# Designing a minibinder for a phage ABA sandwich domain

The target is a phage ABA sandwich domain-containing protein from Paenibacillus.

Target sequence: MTQVQTMTNPELNRALAVLMGWKAGGDPNKKRDFVWWIDENRFRMPEKWDPCTDPAASLEVEKAAIAKDKTAYIKNLMYVCWRGDYLDYYNLNDDEWVLLSAISDLLTASPRERAEAAYITLLGARAHVD

Starting binder sequence: MSDKEFKELSARFLELYDEDDPKNEKELQELARKLFPYLKALSIEPAPGEFDITGLTPEQRYVFPQVLAVYYTRVLKAEAAEKKKNQ

Backbone model:
């Protein structure tokens, strides 16, 4: 998904918050005092949540993406990490297998890479490589 | 802090917050400095910068995000600058 690749960190962070189902709160005319409402009883500061750079926030969006569609998340992460040059690392047609070296690369994916894969997954799209 | 005191300080805070006049910045920060610990004590913080406000009244819920924003972006910054000067 070259489209997500060109998003800035702030743009992707905002898009992920929306995909997590969070609502923008506060006075719309005071943009710097904006909060994310996770639900009617919980809110958080936008500057304290950066899934593109913070491993803890990145893990939050990863968990949500896995909960929505774990197979899609893994495929999307492979696409993001290898940009479509991943045919040598897995077969998802019949037997669904992945090389151990591929697993190692996925486990060391950056917060930004995990955020991109989570974004694609939470949109309900699979990687556009078939 | 009493409920009456909270109502008085929060009303003054919201007035100054809406005005956004630099001449009142010190007073705004002083109000946030007083209001934040009170509101924080009524809430639960499951993660840094995240607050669960289930136990707060509608009035408290309305003011808390704004107090939090002023506290974290202005009060703490001013206190860090003051501490650096006193080294």
């Amino acid at each position: 998904m070259t489209q997500v690749q060109t998003m800035t960190n702030p743009e992707l962070n905002r898009a992920l918050a929306v995909l997590m189902g969070w609502k923008a709160g506060g006075d719309p005319n005071k943009k710097r005092d904006f909060v994310w409402w996770i639900d009617e009883n919980r809110f958080r500061m936008p500057e304290k949540w950066d899934p593109c750079t913070d491993p803890a926030a990145s893990l939050e969006v990863e968990k949500a993406a896995i909960a929505k569609d774990k197979t899609a998340y893994i495929k999307n992460l492979m696409y993001v990490c290898w940009r479509g040059d991943y045919l040598d690392y897995y077969n998802l047609n019949d037997d669904e297998w992945v090389l151990l070296s591929a697993i190692s690369d996925l486990l060391t994916a950056s917060p930004r890479e995990r955020a991109e894969a989570a974004y694609i997954t939470l949109l309900g799209a699979r990687a556009h490589v078939d | 802090m009493s409920d009456k005191e909270f109502k008085e300080l929060s009303a003054r805070f919201l007035e100054l917050y809406d005005e956004d006049d630099p001449k009142n910045e010190k007073e705004l920060q002083e109000l946030a400095r007083k209001l934040f610990p009170y509101l924080k004590a009524l809430s639960i913080e499951p993660a840094p910068g995240e607050f669960d406000i289930t136990g707060l009244t509608p009035e408290q819920r309305y003011v808390f995000p704004q107090v939090l924003a002023v506290y974290y972006t202005r009060v703490l910054k001013a206190e860090a600058a003051e501490k650096k000067k006193n080294q």

All structures and outcomes here are computed predictions, and none has been tested at the bench.

## The rim and the nonpolar patch

Trial 1. Y17, in the binder's first helix, lies against target D33 and makes a backbone hydrogen bond to target K30. Does the substitution Y17L favor binding or disfavor it?

Prediction: It favors binding. L17 has neither contact and only grazes target R32, so the contacts do not explain the gain. This variant becomes the template, the best design so far, on which further trials build.

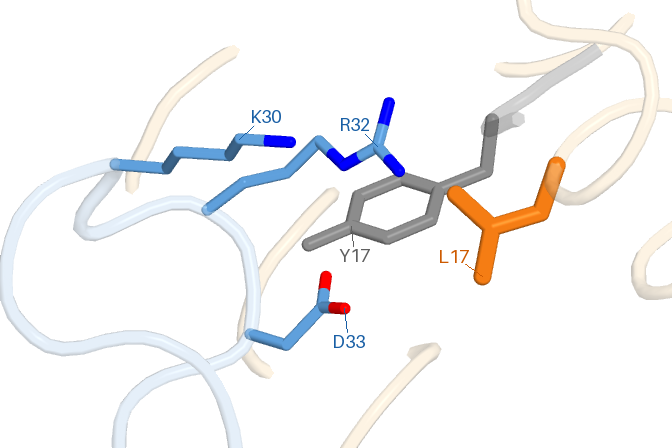
Y17L beside target K30, R32 and D33, with the old side chain gray, the new one orange and target residues blue. The close-ups each come from a single predicted structure, whose polar contacts are dashed; a bond that most other predictions lack is treated as absent in the text.

Trial 2. Binder I53 and P65 both rest on target W37 and F43. I53 also pairs its backbone with target N41, while binder A69 touches target D33. Might I53D+P65V+A69N be expected to bind more poorly?

Prediction: Yes, far more poorly, and the template stays. The variant has no reliable placement on the target. Putting a charged aspartate against aromatic rings is a plausible cause, although the three substitutions cannot be separated here.

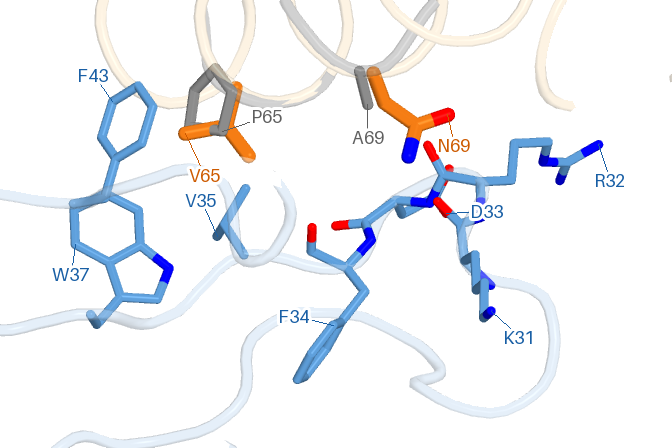
P65V and A69N, laid onto the template's pose, near target D33, V35, W37 and F43.

Trial 3. In the binder's third helix, F64 touches target F43 and A69 touches target D33. Would you estimate that F64L+A69Y improves, impairs or maintains binding?

Prediction: It likely maintains binding, and is not adopted. L64 still reaches target F43, and Y69 leans on target R32. Leucine apparently supplies enough nonpolar surface to stand in for the ring.

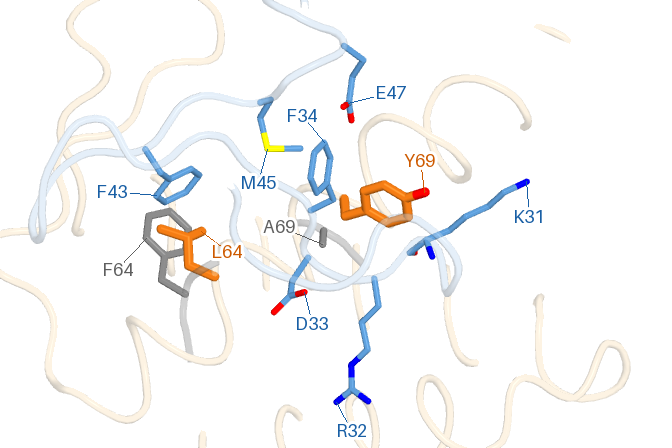
F64L and A69Y among target residues including R32, D33, F43 and M45.

## The paired strand and its flanking loops

Trial 4. Binder T54 sits in a loop and only brushes target N41. Does T54S help binding or hinder it?

Prediction: Neither, it seems, so the template keeps T54. Serine retains the hydroxyl, drops a methyl group and settles against target N41, but the firmer contact brings no evident benefit.

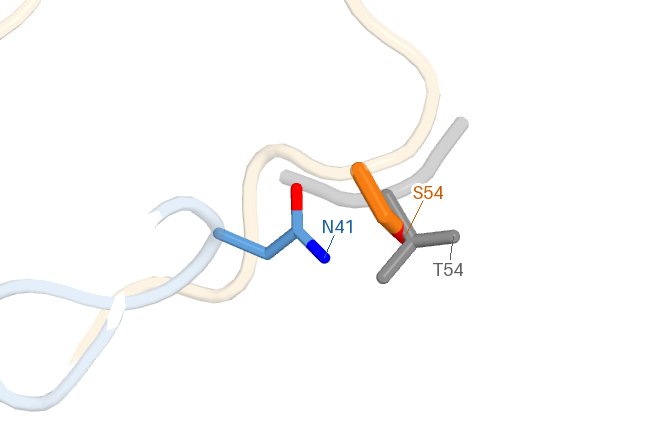
T54S next to target N41.

Trial 5. F51, on the binder's strand, rests against target F43, and their backbones are hydrogen-bonded. Should we expect weaker binding from F51D?

Prediction: Yes, much weaker, and the substitution is dropped. No trustworthy bound arrangement emerges. Aspartate has the same backbone groups, so the likely trouble is its side chain, which removes nonpolar surface and brings a charge that is costly to shield from water.

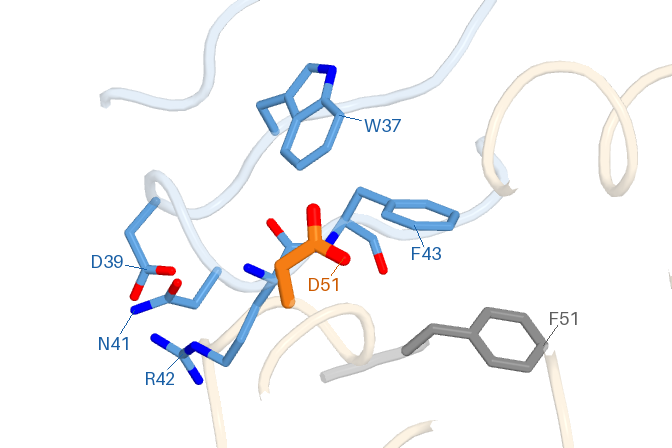
F51D, laid onto the template's pose, near target W37, N41, R42 and F43.

Trial 6. Binder F51 pairs with target F43, P65 covers target W37 and F43, and Y72 lies along target M45 and K48. Is F51H+P65I+Y72E likely to improve, impair or maintain binding?

Prediction: It likely maintains binding, leaving the template unchanged. H51 keeps both the backbone bond and the packing with target F43, and I65 covers the same rings as proline. E72 touches target K48 but loses target M45. Elsewhere, binder L17 and T54 now rest against target R32 and N41, respectively. Histidine, flat and usually neutral, seems able to fill in for phenylalanine where aspartate cannot.

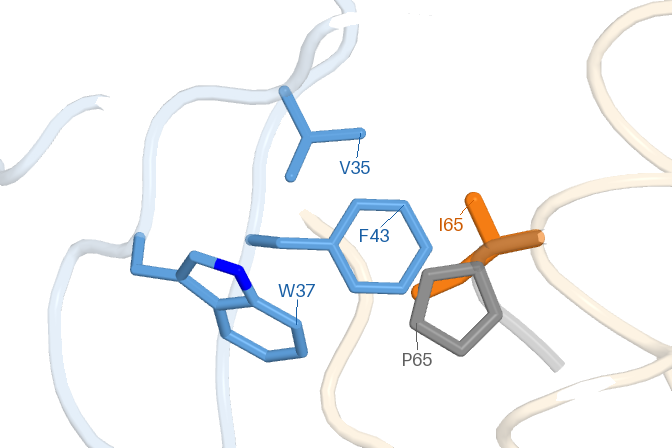
P65I with target V35, W37 and F43.

Trial 7. Binder F51 and F64 meet target F43 from the strand and the third helix. Does F51W+F64D favor binding or disfavor it?

Prediction: It strongly disfavors binding and is set aside. The binder's position becomes uncertain. Tryptophan may be too bulky, aspartate may be ill suited beside the target's ring, or both may contribute.

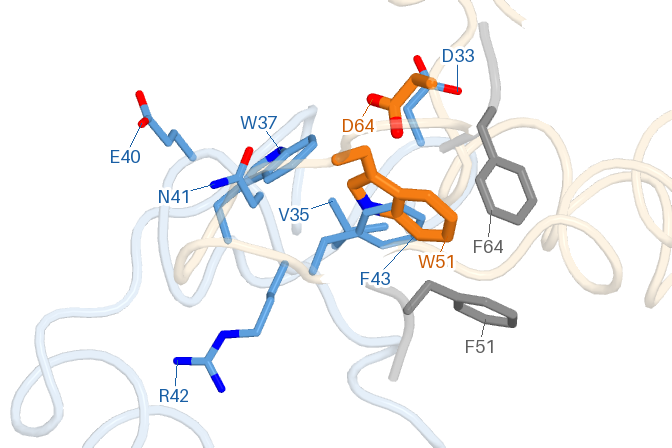
F51W and F64D, laid onto the template's pose, near target V35, W37, N41 and F43.

Trial 8. Just past the strand, binder I53 nestles among target W37, N41 and F43, with a backbone hydrogen bond to that asparagine. Might I53K bind more poorly?

Prediction: Yes, far poorer binding is expected, so I53 stays. The variant cannot be placed with confidence. Lysine has a long hydrocarbon stem, but its charged tip probably suits this aromatic patch badly. That reading also fits trial 2, which puts the opposite charge here.

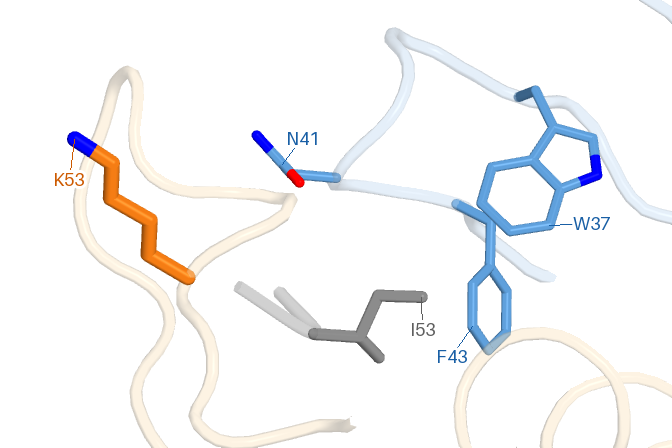
I53K, laid onto the template's pose, with target W37, N41 and F43.

Trial 9. Just before the strand, binder G49 shares a backbone hydrogen bond with target M45, while binder Y72 contacts target M45 and K48. Would G49L+Y72R improve, impair or maintain binding?

Prediction: It likely impairs binding severely, and the template stands. There is no dependable complex to inspect. Glycine allows backbone shapes that leucine resists, so G49L may disrupt the pairing, though R72 could also be repelled by target K48.

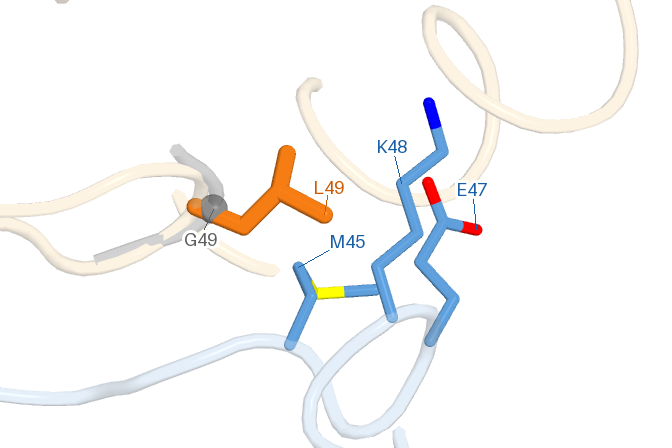
G49L near target M45, E47 and K48.

## The third helix and the scaffold behind it

Trial 10. Binder L68, in the third helix, presses on target F43 and M45, whereas E19, in the first, has no lasting contact with the target. Does E19K+L68A work for binding or against it?

Prediction: It works for binding, and both substitutions enter the template. A68 still touches target F43 and M45, and K19 finds no stable partner. The smaller alanine may let the helix sit more comfortably, but the charge reversal at position 19 could also contribute.

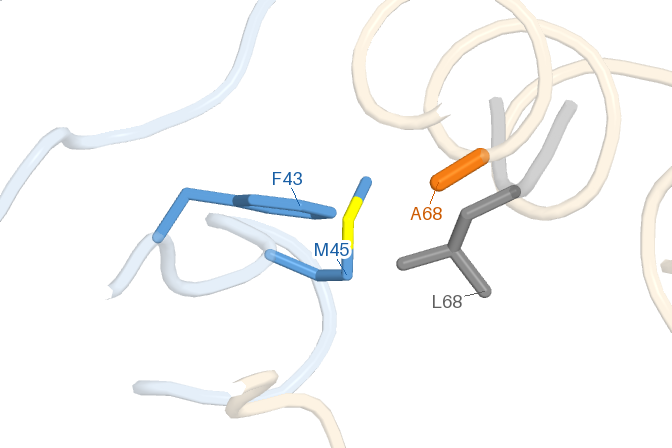
L68A facing target F43 and M45.

Trial 11. Binder P37 lies in the second helix, K85 late in the third and Q87 at the chain's end, none in steady contact with the target. Might P37A+K85A+Q87N weaken binding?

Prediction: No; binding should be similar, and the template is retained. The new residues do not engage the target either, which probably accounts for the lack of effect.

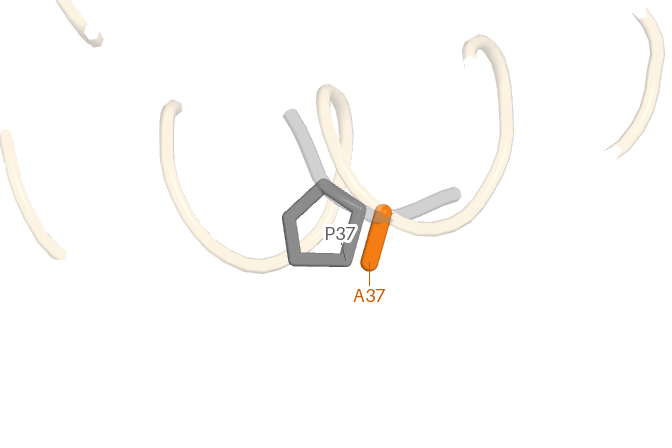
P37A, with no target residue close enough to be drawn.

Trial 12. In the template, binder A68 touches target F43 and M45, R74 forms a salt bridge with target D33, and loop residue D20 has no consistent target contact. Do you expect D20T+A68I+R74E to improve, impair or maintain binding?

Prediction: It likely impairs binding greatly and is discarded. I68 keeps its neighbors and T20 remains unengaged, but E74 loses the salt bridge, and binder A69 also parts from target D33. Repulsion between glutamate and that aspartate is a reasonable suspect, as is a branched side chain crowding position 68.

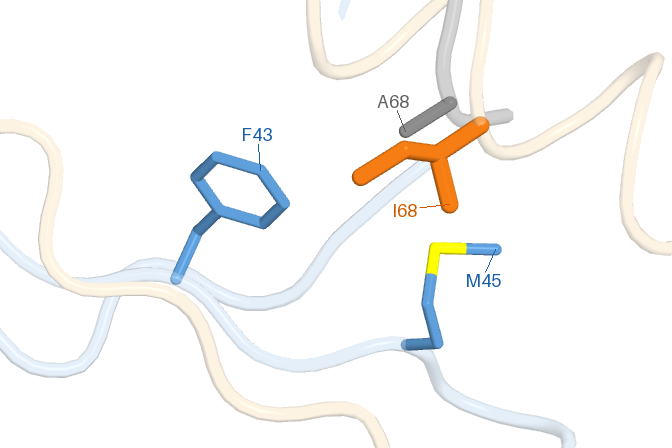
A68I facing target F43 and M45.

Trial 13. Binder T73, in the third helix, skims target D33 and E47, while binder Q29 and A32, in the second, make no sustained target contact. Does Q29L+A32G+T73G favor binding or disfavor it?

Prediction: It favors binding, and all three substitutions join the template. G73 only grazes target E47, and the other two remain off the interface. Glycine usually destabilizes helices, and these contacts offer no clear explanation for the gain.

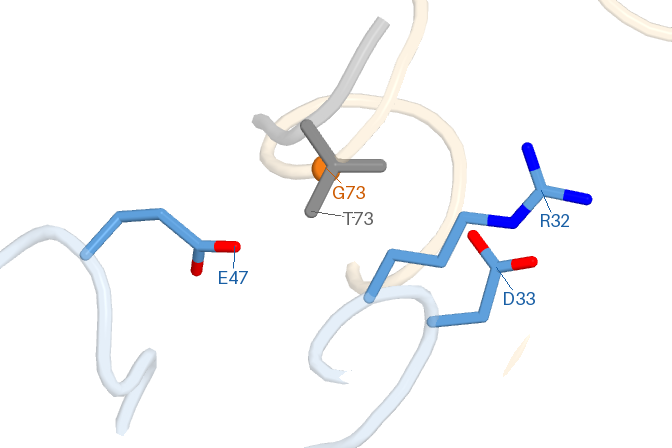
T73G near target R32, D33 and E47.

## Backbone pairing and the charged edge

Trial 14. Binder F51 now contacts target F43 and M45, and I53 contacts target W37, N41 and F43. Binder R74 bridges to target D33 while lying against the like-charged target R32. Might F51I+I53T+R74L be expected to bind more poorly?

Prediction: Yes, by a wide margin, so the template holds. The backbone pairing survives, T53 adds a hydrogen bond to the backbone of target N41, and binder E50 gains packing with target R44. However, I51 loses target M45, T53 loses target W37, L74 disengages, and binder Y72 leaves target E47. Backbone pairing apparently cannot make up for the combined loss of nonpolar coverage and the salt bridge.

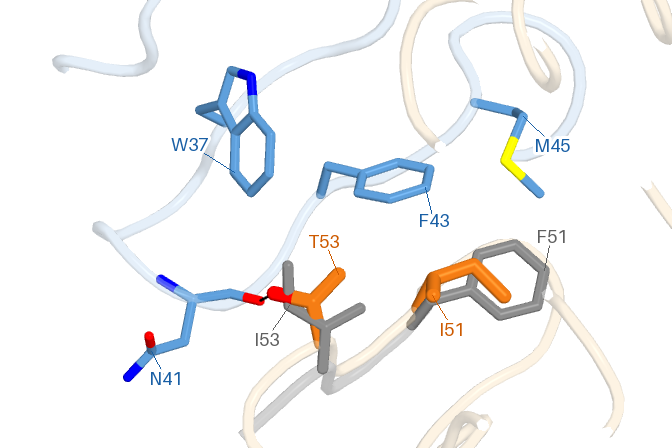
F51I and I53T with target W37, N41, F43 and M45.

Trial 15. Binder G49 and F51 make backbone hydrogen bonds with target M45 and F43, respectively, and F51 rests on both. Will G49N+F51L improve, impair or maintain binding?

Prediction: It likely impairs binding and is not kept. L51 preserves the phenylalanine's contacts, but N49 gives up the bond to target M45, instead touching target K48 and hydrogen-bonding to its backbone. Binder E50 and Q66 gain packing with target R44 and G26, respectively. The lost backbone bond seems the likeliest cost, though leucine may share the blame.

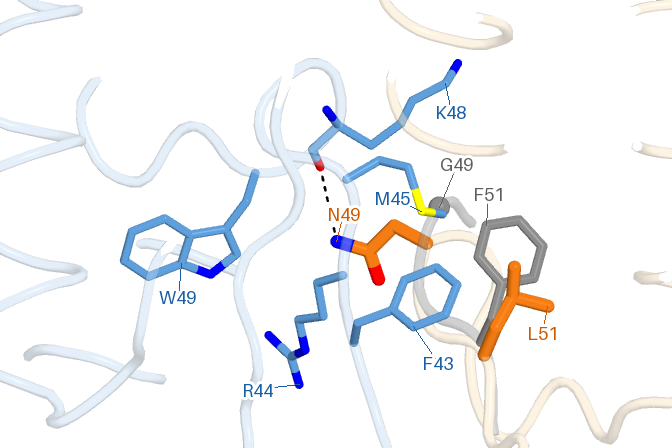
G49N and F51L near target F43, R44, M45 and K48.

Trial 16. Binder G49 pairs with target M45, F64 rests on target F43, and V70 scarcely reaches target D33. Does G49D+F64V+V70R help binding or hinder it?

Prediction: It hinders binding greatly, and the template remains. D49 forms a salt bridge with target K48, and R70 another with target D33. Binder E50 also leans on target R44, and R61 hydrogen-bonds to the backbone of target E40. Yet the backbone bond to target M45 is gone, and V64 falls short of target F43. Salt bridges compete with water and probably cannot repay those losses.

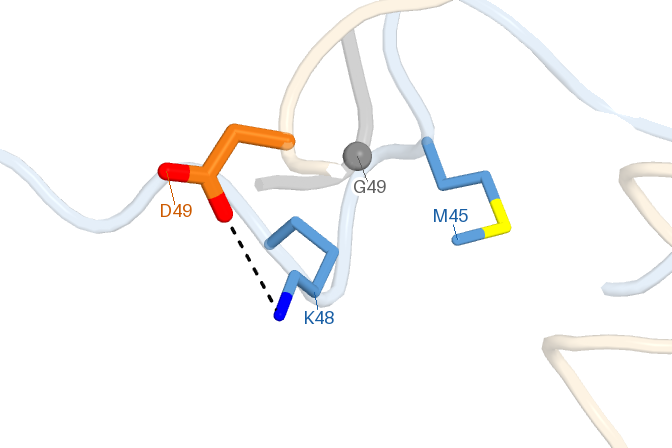
G49D beside target M45 and K48.

## The interface as a whole

The best design comes from trial 13 and carries Y17L+E19K+Q29L+A32G+L68A+T73G. It is predicted to bind far better than the starting design, with a confidently modelled interface.

Final binder sequence: MSDKEFKELSARFLELLDKDDPKNEKELLELGRKLFPYLKALSIEPAPGEFDITGLTPEQRYVFPQVAAVYYGRVLKAEAAEKKKNQ

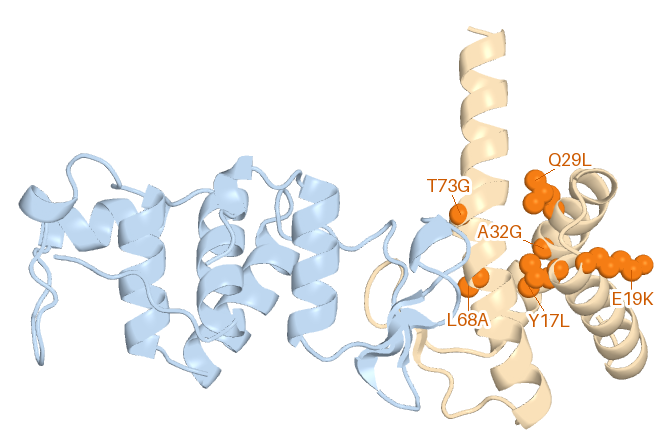
The final complex, with the target pale blue, the binder pale orange and side chains that differ from the start as orange spheres.

What does this target want from a binder? The predictions favor backbone pairing of binder G49, F51 and I53 with target M45, F43 and N41, respectively, and nonpolar cover over target W37, F43 and M45. That means isoleucine at binder position 53 and a modest ring at 51, with F64 and P65 alongside. H51, L64 and I65 are tolerated in the combinations tried. Small residues at 68 and 73 accompany gains, though neither is tested alone.

At the edges, the favored design has salt bridges from binder E50 to target R42 and R44, binder R74 to target D33, and binder D20 to target K30. The predictions argue against charged residues at binder positions 51 and 53. From combined substitutions only, they also caution against replacing G49 or R74, putting aspartate or valine at 64, and trading central packing or backbone bonds for extra polar contacts.